# Fitting an antibody Fv to a helical site on an archaeal protein

A tyrosine on one helix of the target, an archaeal PH domain-containing protein, meets two phenylalanines of the starting antibody Fv. Leucines and charged side chains lie nearby.

Target sequence: MKFTLTKKDIFALNQKIKEHTCFRNEQSLDFALSYARRTENWIKALAYAVRAINLDHVFEDGNKRTTALLIKSYIEYEGYEAYKDKVVKLVADIATNRIKSIKRIEEKIKNVIK

Starting Fv: VH: EVQLVQSGAEVKKPGSSVKVSCKASGGTFRNSIISWVRQAPGQGLEWMGAILPLIDKTNYAQKFQGRVTITADESTSTAYMELSSLRSEDTAVYYCARVDWVKSTPQYWGQGTLVTVSS VL: NFMLTQPHSVSESPGKTVTISCTRSSGGSVGSNLQWYQQRPGSAPTTVIYEGDKRPSGVPDRFSGSIDSSSNSASLTISGLKTEDEADYYCQSLFLLFPYGVFGGGTKLTVL

This is the structural model for those sequences.
Amino acid sequence: MKFTLTKKDIFALNQKIKEHTCFRNEQSLDFALSYARRTENWIKALAYAVRAINLDHVFEDGNKRTTALLIKSYIEYEGYEAYKDKVVKLVADIATNRIKSIKRIEEKIKNVIK
Amino acid sequence: EVQLVQSGAEVKKPGSSVKVSCKASGGTFRNSIISWVRQAPGQGLEWMGAILPLIDKTNYAQKFQGRVTITADESTSTAYMELSSLRSEDTAVYYCARVDWVKSTPQYWGQGTLVTVSS
Amino acid sequence: NFMLTQPHSVSESPGKTVTISCTRSSGGSVGSNLQWYQQRPGSAPTTVIYEGDKRPSGVPDRFSGSIDSSSNSASLTISGLKTEDEADYYCQSLFLLFPYGVFGGGTKLTVL
């Protein structure tokens, strides 16, 4: 399994943004991570987590910023660099347009990589 | 003021283990990432592993996987590195280093602990 | 796993400028949390640059850092060289979430 992040890791990302982190929909994150671990395609795996956090409001607060930090952190871990402005736009686009397709989210993630 | 104070030098026999301590002061200990780095005589810096106490997460360099254990005790603000099955090539100065998970901080370094492995 | 390559040694005269490179093997990014450490003989390392271009309190502004995405590298630049700058310099890519770090091989700076 190539996807290495746990629910605790994602909770810590929200703690970096918000002092008082609380789950609002922990079960949606659990479900997303179970699917993320089934694929060897790390961008597809990331897309599952991105969809859950950004659309299902996994946290009480800071979901968009946590999503952006997750994308940037994982892209860098994989040895790439992200366009910062494109990551912010991607997170906003997914939320505004309610983009649920994993394939579409995966394509958008590919487009933020330099 | 952030400070890291390590335990004193040790002389060990091949096949034994060593446990080095790193007491942190200043900042919020559980938000620290504590890394362990070694330097053999005349050589460069080598990353061994790290711990984030906030979520009790450890990670080890593949070279040391199975021989190194990194732990933290929040009640004493102290991190530990234990290296087992010592060999002569493990003779080195062992450093702890600290950066904050939440705040933007430089890496802070301990003073180093010399571990000599000799028969 | 990747390696960071630094020149083994560099030298320059007092008052001049030196640049030390740190390049990721096999391509890819050195990361945004790129550290530079100074180490004098017999001493622990000290941080002179963190997060690519930030200076800790007490580090002179003649030390600067940059990251060049197009060449998968980072640079430490020391202007107005002083004899006290003579030391070994190490870069490190630091990934906080995982947590994980990779050191360069080190560069011996000689001030002639």

All structures and outcomes here are computed predictions, plausible but untested by experiment. Numbering runs sequentially along each chain. Binder residues are marked VH or VL, and unmarked residues belong to the target.

Initially, VL F95 and VL F98 share that tyrosine, Y77, while VL L97 rests against L5, D9 and L13. CDR-L1 meets the stretch from K72 to Y80, and the VH loops cover K8 to K16. Each mutant is built on the best design so far, the incumbent, and compared with it.

## The VL loops and their VH neighbours

The predicted effect of VL L96F on binding is negative. Both side chains at this CDR-L3 position only graze K16, and neighbouring VL L97 loses contact with D9. The ring may disturb the loop while adding nothing itself.

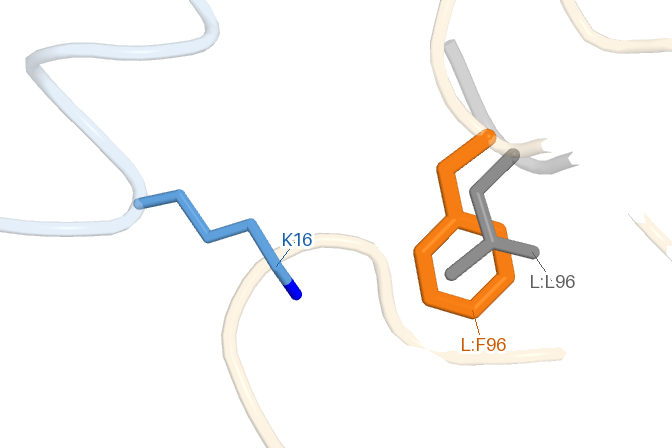
VL L96F beside K16, with the old side chain gray, the new one orange and target residues blue. Throughout, dashed lines are the polar contacts of just the one model drawn; some don't hold up in repeat predictions, and the text doesn't count them.

The binder bearing VL S29F and VL F98V is expected to stick far worse than the incumbent. VL S29 ordinarily makes a backbone hydrogen bond with G79 and touches Y80, while VL F98 lies against L5, Y74 and Y77. The mutant cannot be placed reliably, so added bulk and a lost ring both remain suspects.

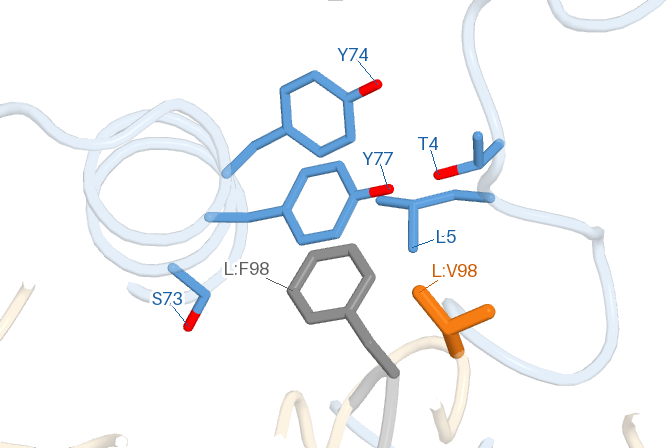
VL F98V with target L5, Y74 and Y77.

The mutant with VH L54P and VL V30I looks like a large step backward in the model. VH L54 in CDR-H2 contacts Q15, whereas VL V30 has no steady target partner. Proline could distort its loop, but no dependable complex emerges to separate the changes.

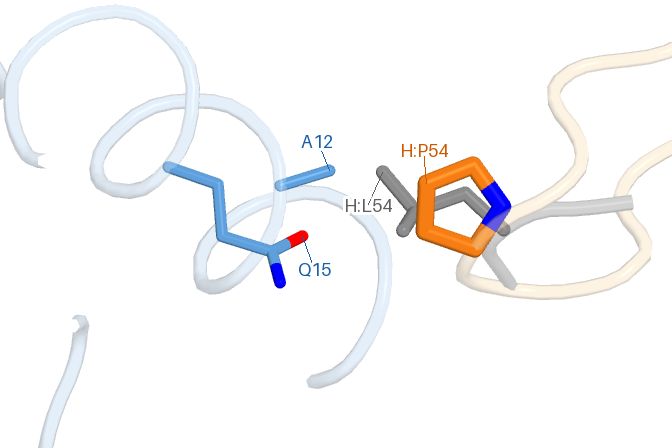
VH L54P with target A12 and Q15.

Against the incumbent, VH N31G with VL S32N loses heavily on predicted affinity. VH N31 in CDR-H1 makes no lasting contact, but VL S32 hydrogen-bonds to K72 and E76. Asparagine may fit poorly where a small hydroxyl serves, or glycine may loosen its loop; the binding geometry is uncertain.

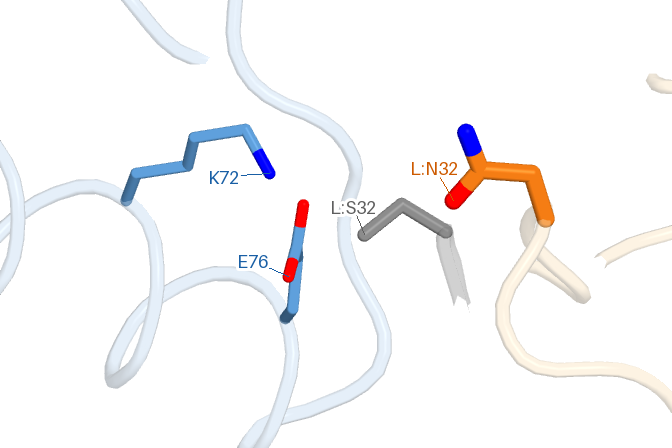
VL S32N with target K72 and E76.

The computed effect of VL G28R on binding is positive, and this mutant becomes the incumbent. Glycine at this CDR-L1 position only brushes G79. Arginine lies against G79 and hydrogen-bonds to the E78 backbone, plausibly extending the edge of the interface. VH L54 also gains contact with A12.

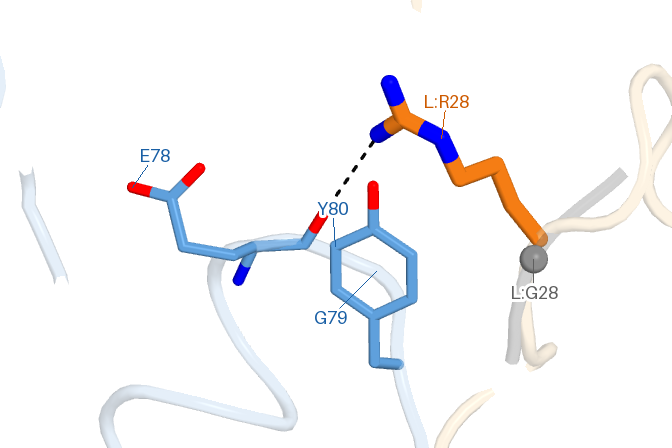
VL G28R with target E78, G79 and Y80.

With VH K57A and VL S32I, the binder is predicted to stick far worse than the incumbent. The changes remove the CDR-H2 charge that pairs with D9 and the hydroxyl that serves K72 and E76. Either loss could explain why the model finds no convincing placement.

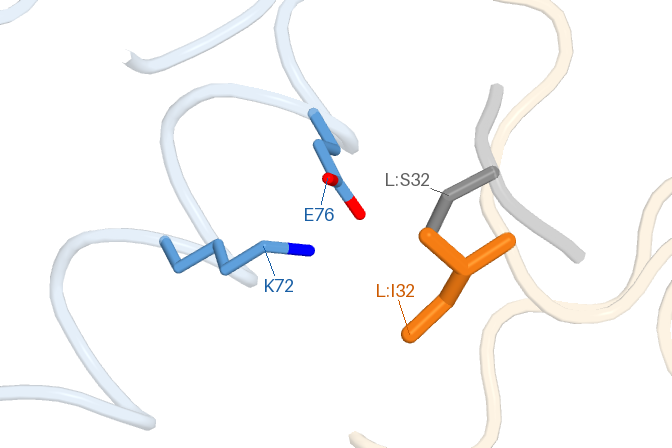
VL S32I with target K72 and E76.

## CDR-H3, CDR-H2 and CDR-L3

VH T105D looks like an improvement in the model and is carried forward. Neither residue at this CDR-H3 position steadily touches the target, and VH L54 gives up its contact with A12. The contacts do not explain the gain.

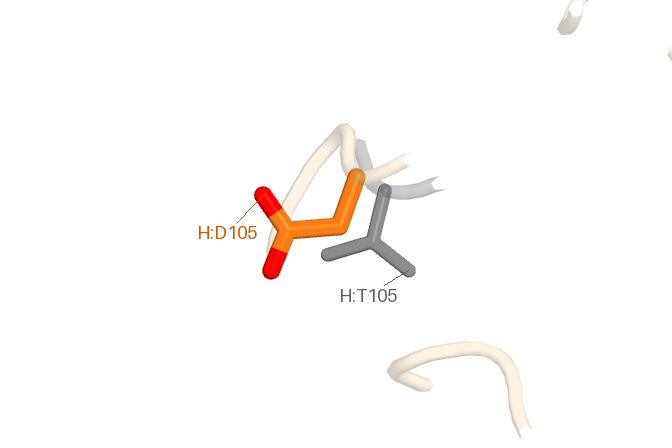
VH T105D, with no target residue close enough to draw.

Against the incumbent, VH L54I with VL L97F loses badly on computed affinity. The original leucines meet Q15 on the VH side and L5, D9 and L13 on the VL side. Both replacements remain hydrophobic, which suggests a problem of shape, although there is no trustworthy complex in which to locate it.

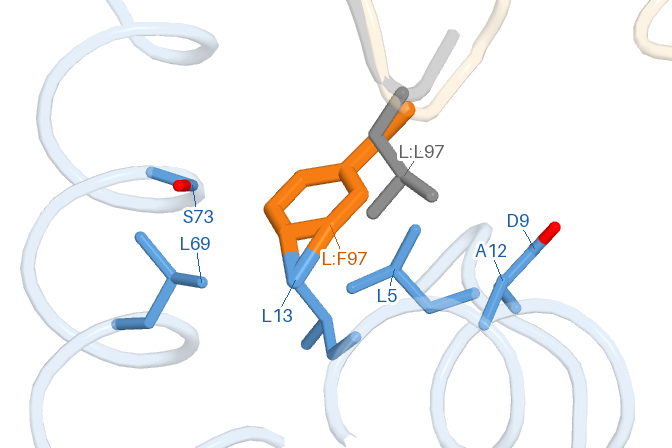
VL L97F with target L5, D9 and L13.

The predicted effect of VH L52F with VL F98W is positive, and both changes join the incumbent. VH position 52 has no steady contact before or after, and nearby VH I55 loses A12. VL F98 by now touches just L5 and Y77; tryptophan keeps these, adds S73 and Y74, and hydrogen-bonds to T4. Its broader ring and polar NH offer a likely explanation, though neither change is tested alone.

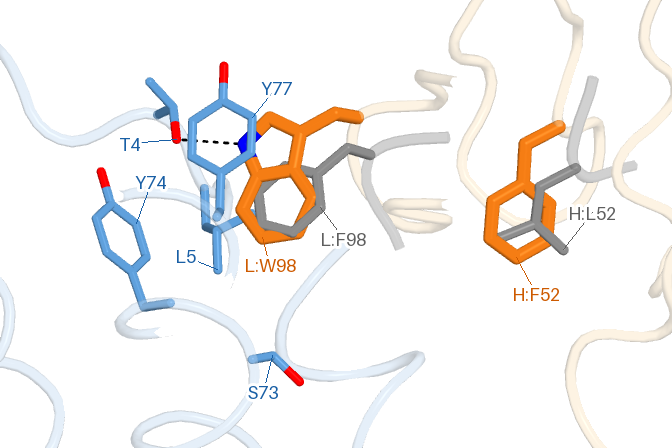
VL F98W, made together with VH L52F, with target T4, L5, S73, Y74 and Y77.

The binder bearing VH W101D is expected to hold far more weakly than the incumbent. This CDR-H3 tryptophan covers A12, L13 and K16, hydrogen-bonds to the A12 backbone, and bonds to K16 through its own backbone. Aspartate offers neither the broad nonpolar face nor the ring NH, which probably explains why no clear binding mode remains.

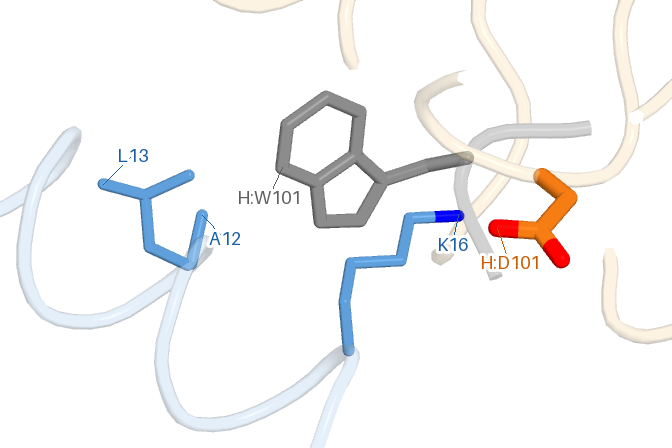
VH W101D with target A12, L13 and K16.

## The aromatic contacts and CDR-L1

The mutant with VL S29T and VL F95S looks like a major setback in the prediction. Threonine preserves the G79 backbone bond and the Y80 contact, but serine abandons the phenylalanine's contacts with E76 and Y77. VL S32 also loses a backbone hydrogen bond with E76. New contacts, from VH N31 to E19 and from VH F52 and VH I55 to A12, do not compensate. The missing ring is the likelier cause.

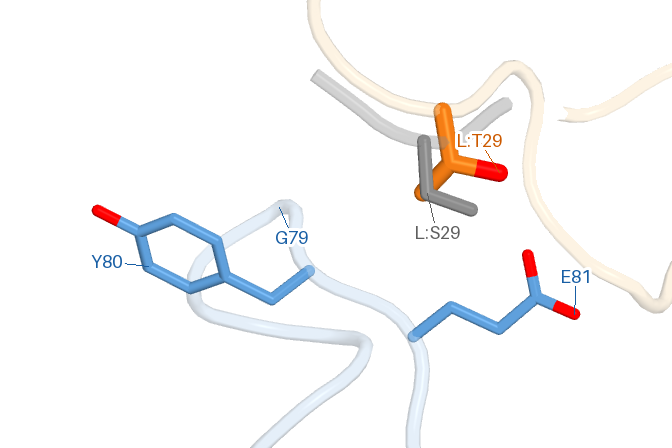
VL S29T with target G79, Y80 and E81.

Against the incumbent, VH W101Q with VL S32N loses greatly on modelled affinity. Amides replace both the ring over A12, L13 and K16 and the hydroxyl at K72 and E76, leaving the placement unresolved. Both positions have figured in earlier losses, and either could be responsible.

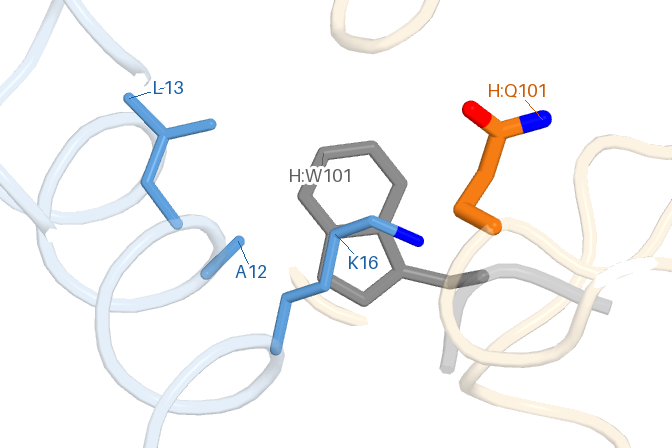
VH W101Q with target A12, L13 and K16.

The computed effect of VL R28L with VL W98I is negative. Leucine keeps the G79 contact but cannot bond to E78. Isoleucine reaches M1 and Y77, giving up the tryptophan's other partners. E76 also loses its VL F95 contact and its backbone bond with VL S32, so the cost may be spread over several positions.

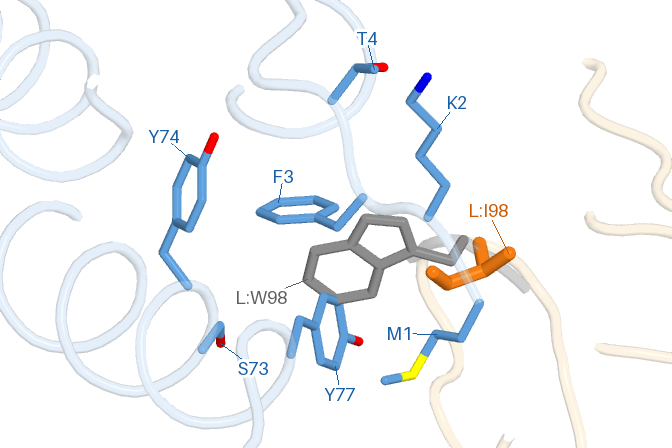
VL W98I with target M1, T4, S73, Y74 and Y77.

## The polar rim and the hydrophobic centre

The binder bearing VH D56S is predicted to stick about as well as the incumbent, which stays in place. In CDR-H2, a salt bridge to K8 becomes a hydrogen bond to the same lysine. A neutral polar partner apparently suffices.

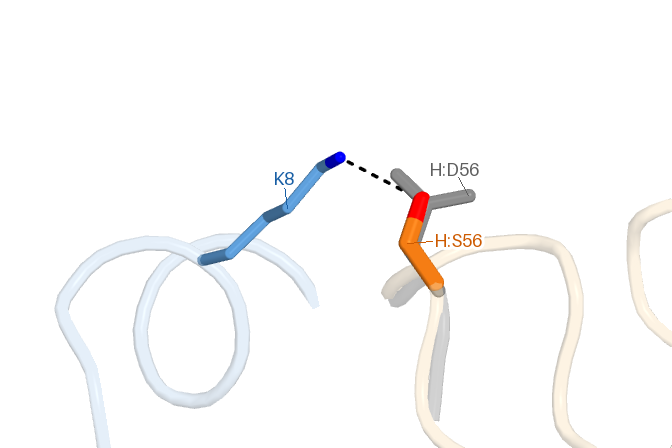
VH D56S with target K8.

VL L97K looks like a large step backward in the model. Leucine fits against L5, D9 and L13, whereas the lysine mutant has no reliable docked arrangement. Burying a charge between the target's leucines probably costs more than pairing with D9 could repay.

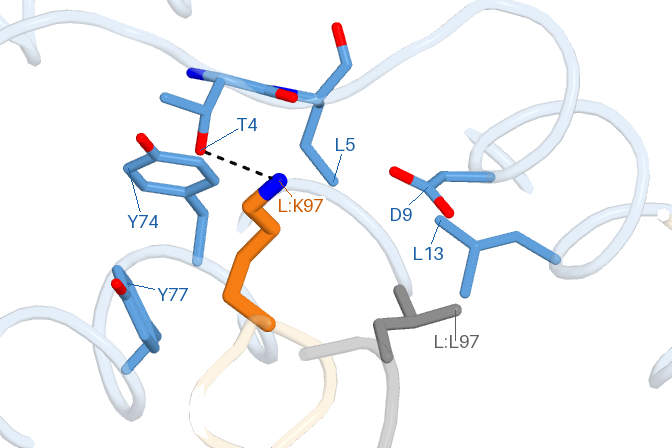
VL L97K with target L5, D9 and L13.

Against the incumbent, VL R28K roughly ties on predicted affinity, and arginine is retained. Lysine keeps the G79 contact but loses the E78 bond, while VL S71 now touches and hydrogen-bonds to E81. Either the E78 bond is dispensable or the new contact offsets its loss.

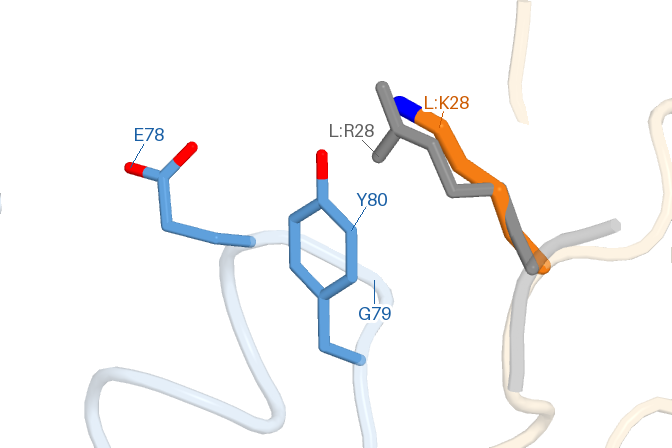
VL R28K with target E78, G79 and Y80.

The expected effect of VL W98S on binding is negative. Serine only skims Y77, leaving T4, L5, S73 and Y74 behind. This single change supports the value of a large ring here, since a short hydroxyl side chain cannot span the same surface.

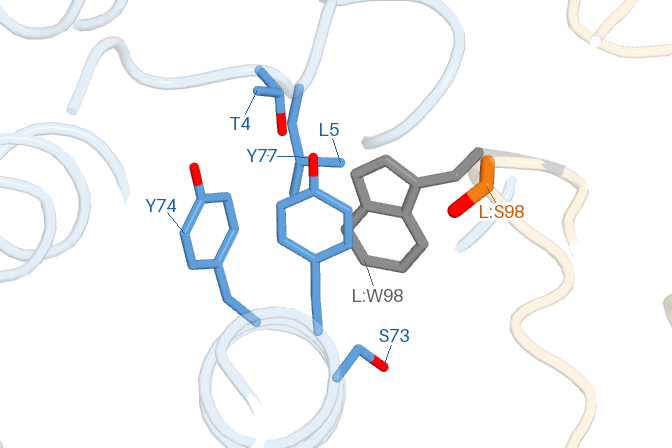
VL W98S with target T4, L5, S73, Y74 and Y77.

## The whole interface

The best design carries VH L52F, VH T105D, VL G28R and VL F98W. It is predicted to bind far better than the starting Fv, and its interface is modelled with confidence.

Final Fv: VH: EVQLVQSGAEVKKPGSSVKVSCKASGGTFRNSIISWVRQAPGQGLEWMGAIFPLIDKTNYAQKFQGRVTITADESTSTAYMELSSLRSEDTAVYYCARVDWVKSDPQYWGQGTLVTVSS VL: NFMLTQPHSVSESPGKTVTISCTRSSGRSVGSNLQWYQQRPGSAPTTVIYEGDKRPSGVPDRFSGSIDSSSNSASLTISGLKTEDEADYYCQSLFLLWPYGVFGGGTKLTVL

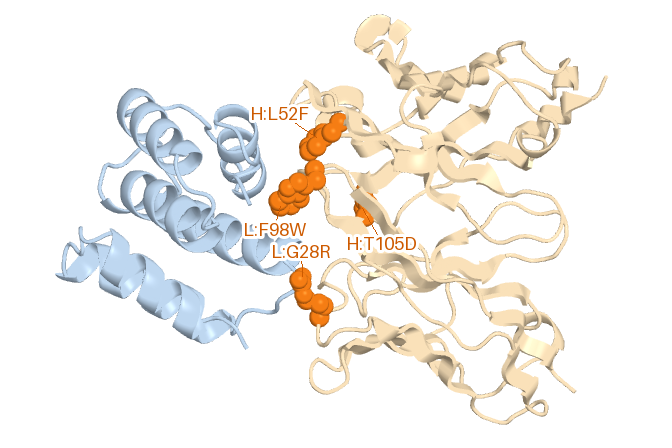
The final complex, with the target pale blue, the binder pale orange and side chains that differ from the start as orange spheres.

The predictions favor a closely fitted hydrophobic centre: VH W101 over A12, L13 and K16, VL L97 against L5 and L13, and VL W98 spanning T4, L5, Y74 and Y77. Paired changes suggest, less directly, keeping aromatic VL F95 against Y77 and the small hydroxyl of VL S32 at K72 and E76. The same caution applies to keeping VH L54 at Q15 and the VH K57 salt bridge to D9.

The rim appears more tolerant. Arginine or lysine serves at VL position 28, and aspartate or serine at VH position 56. VH D105 is favored for reasons the contacts do not reveal. The predictions argue against putting charges in the hydrophobic centre, shrinking its aromatic side chains, or placing a ring at VL position 96, where it gains no contact.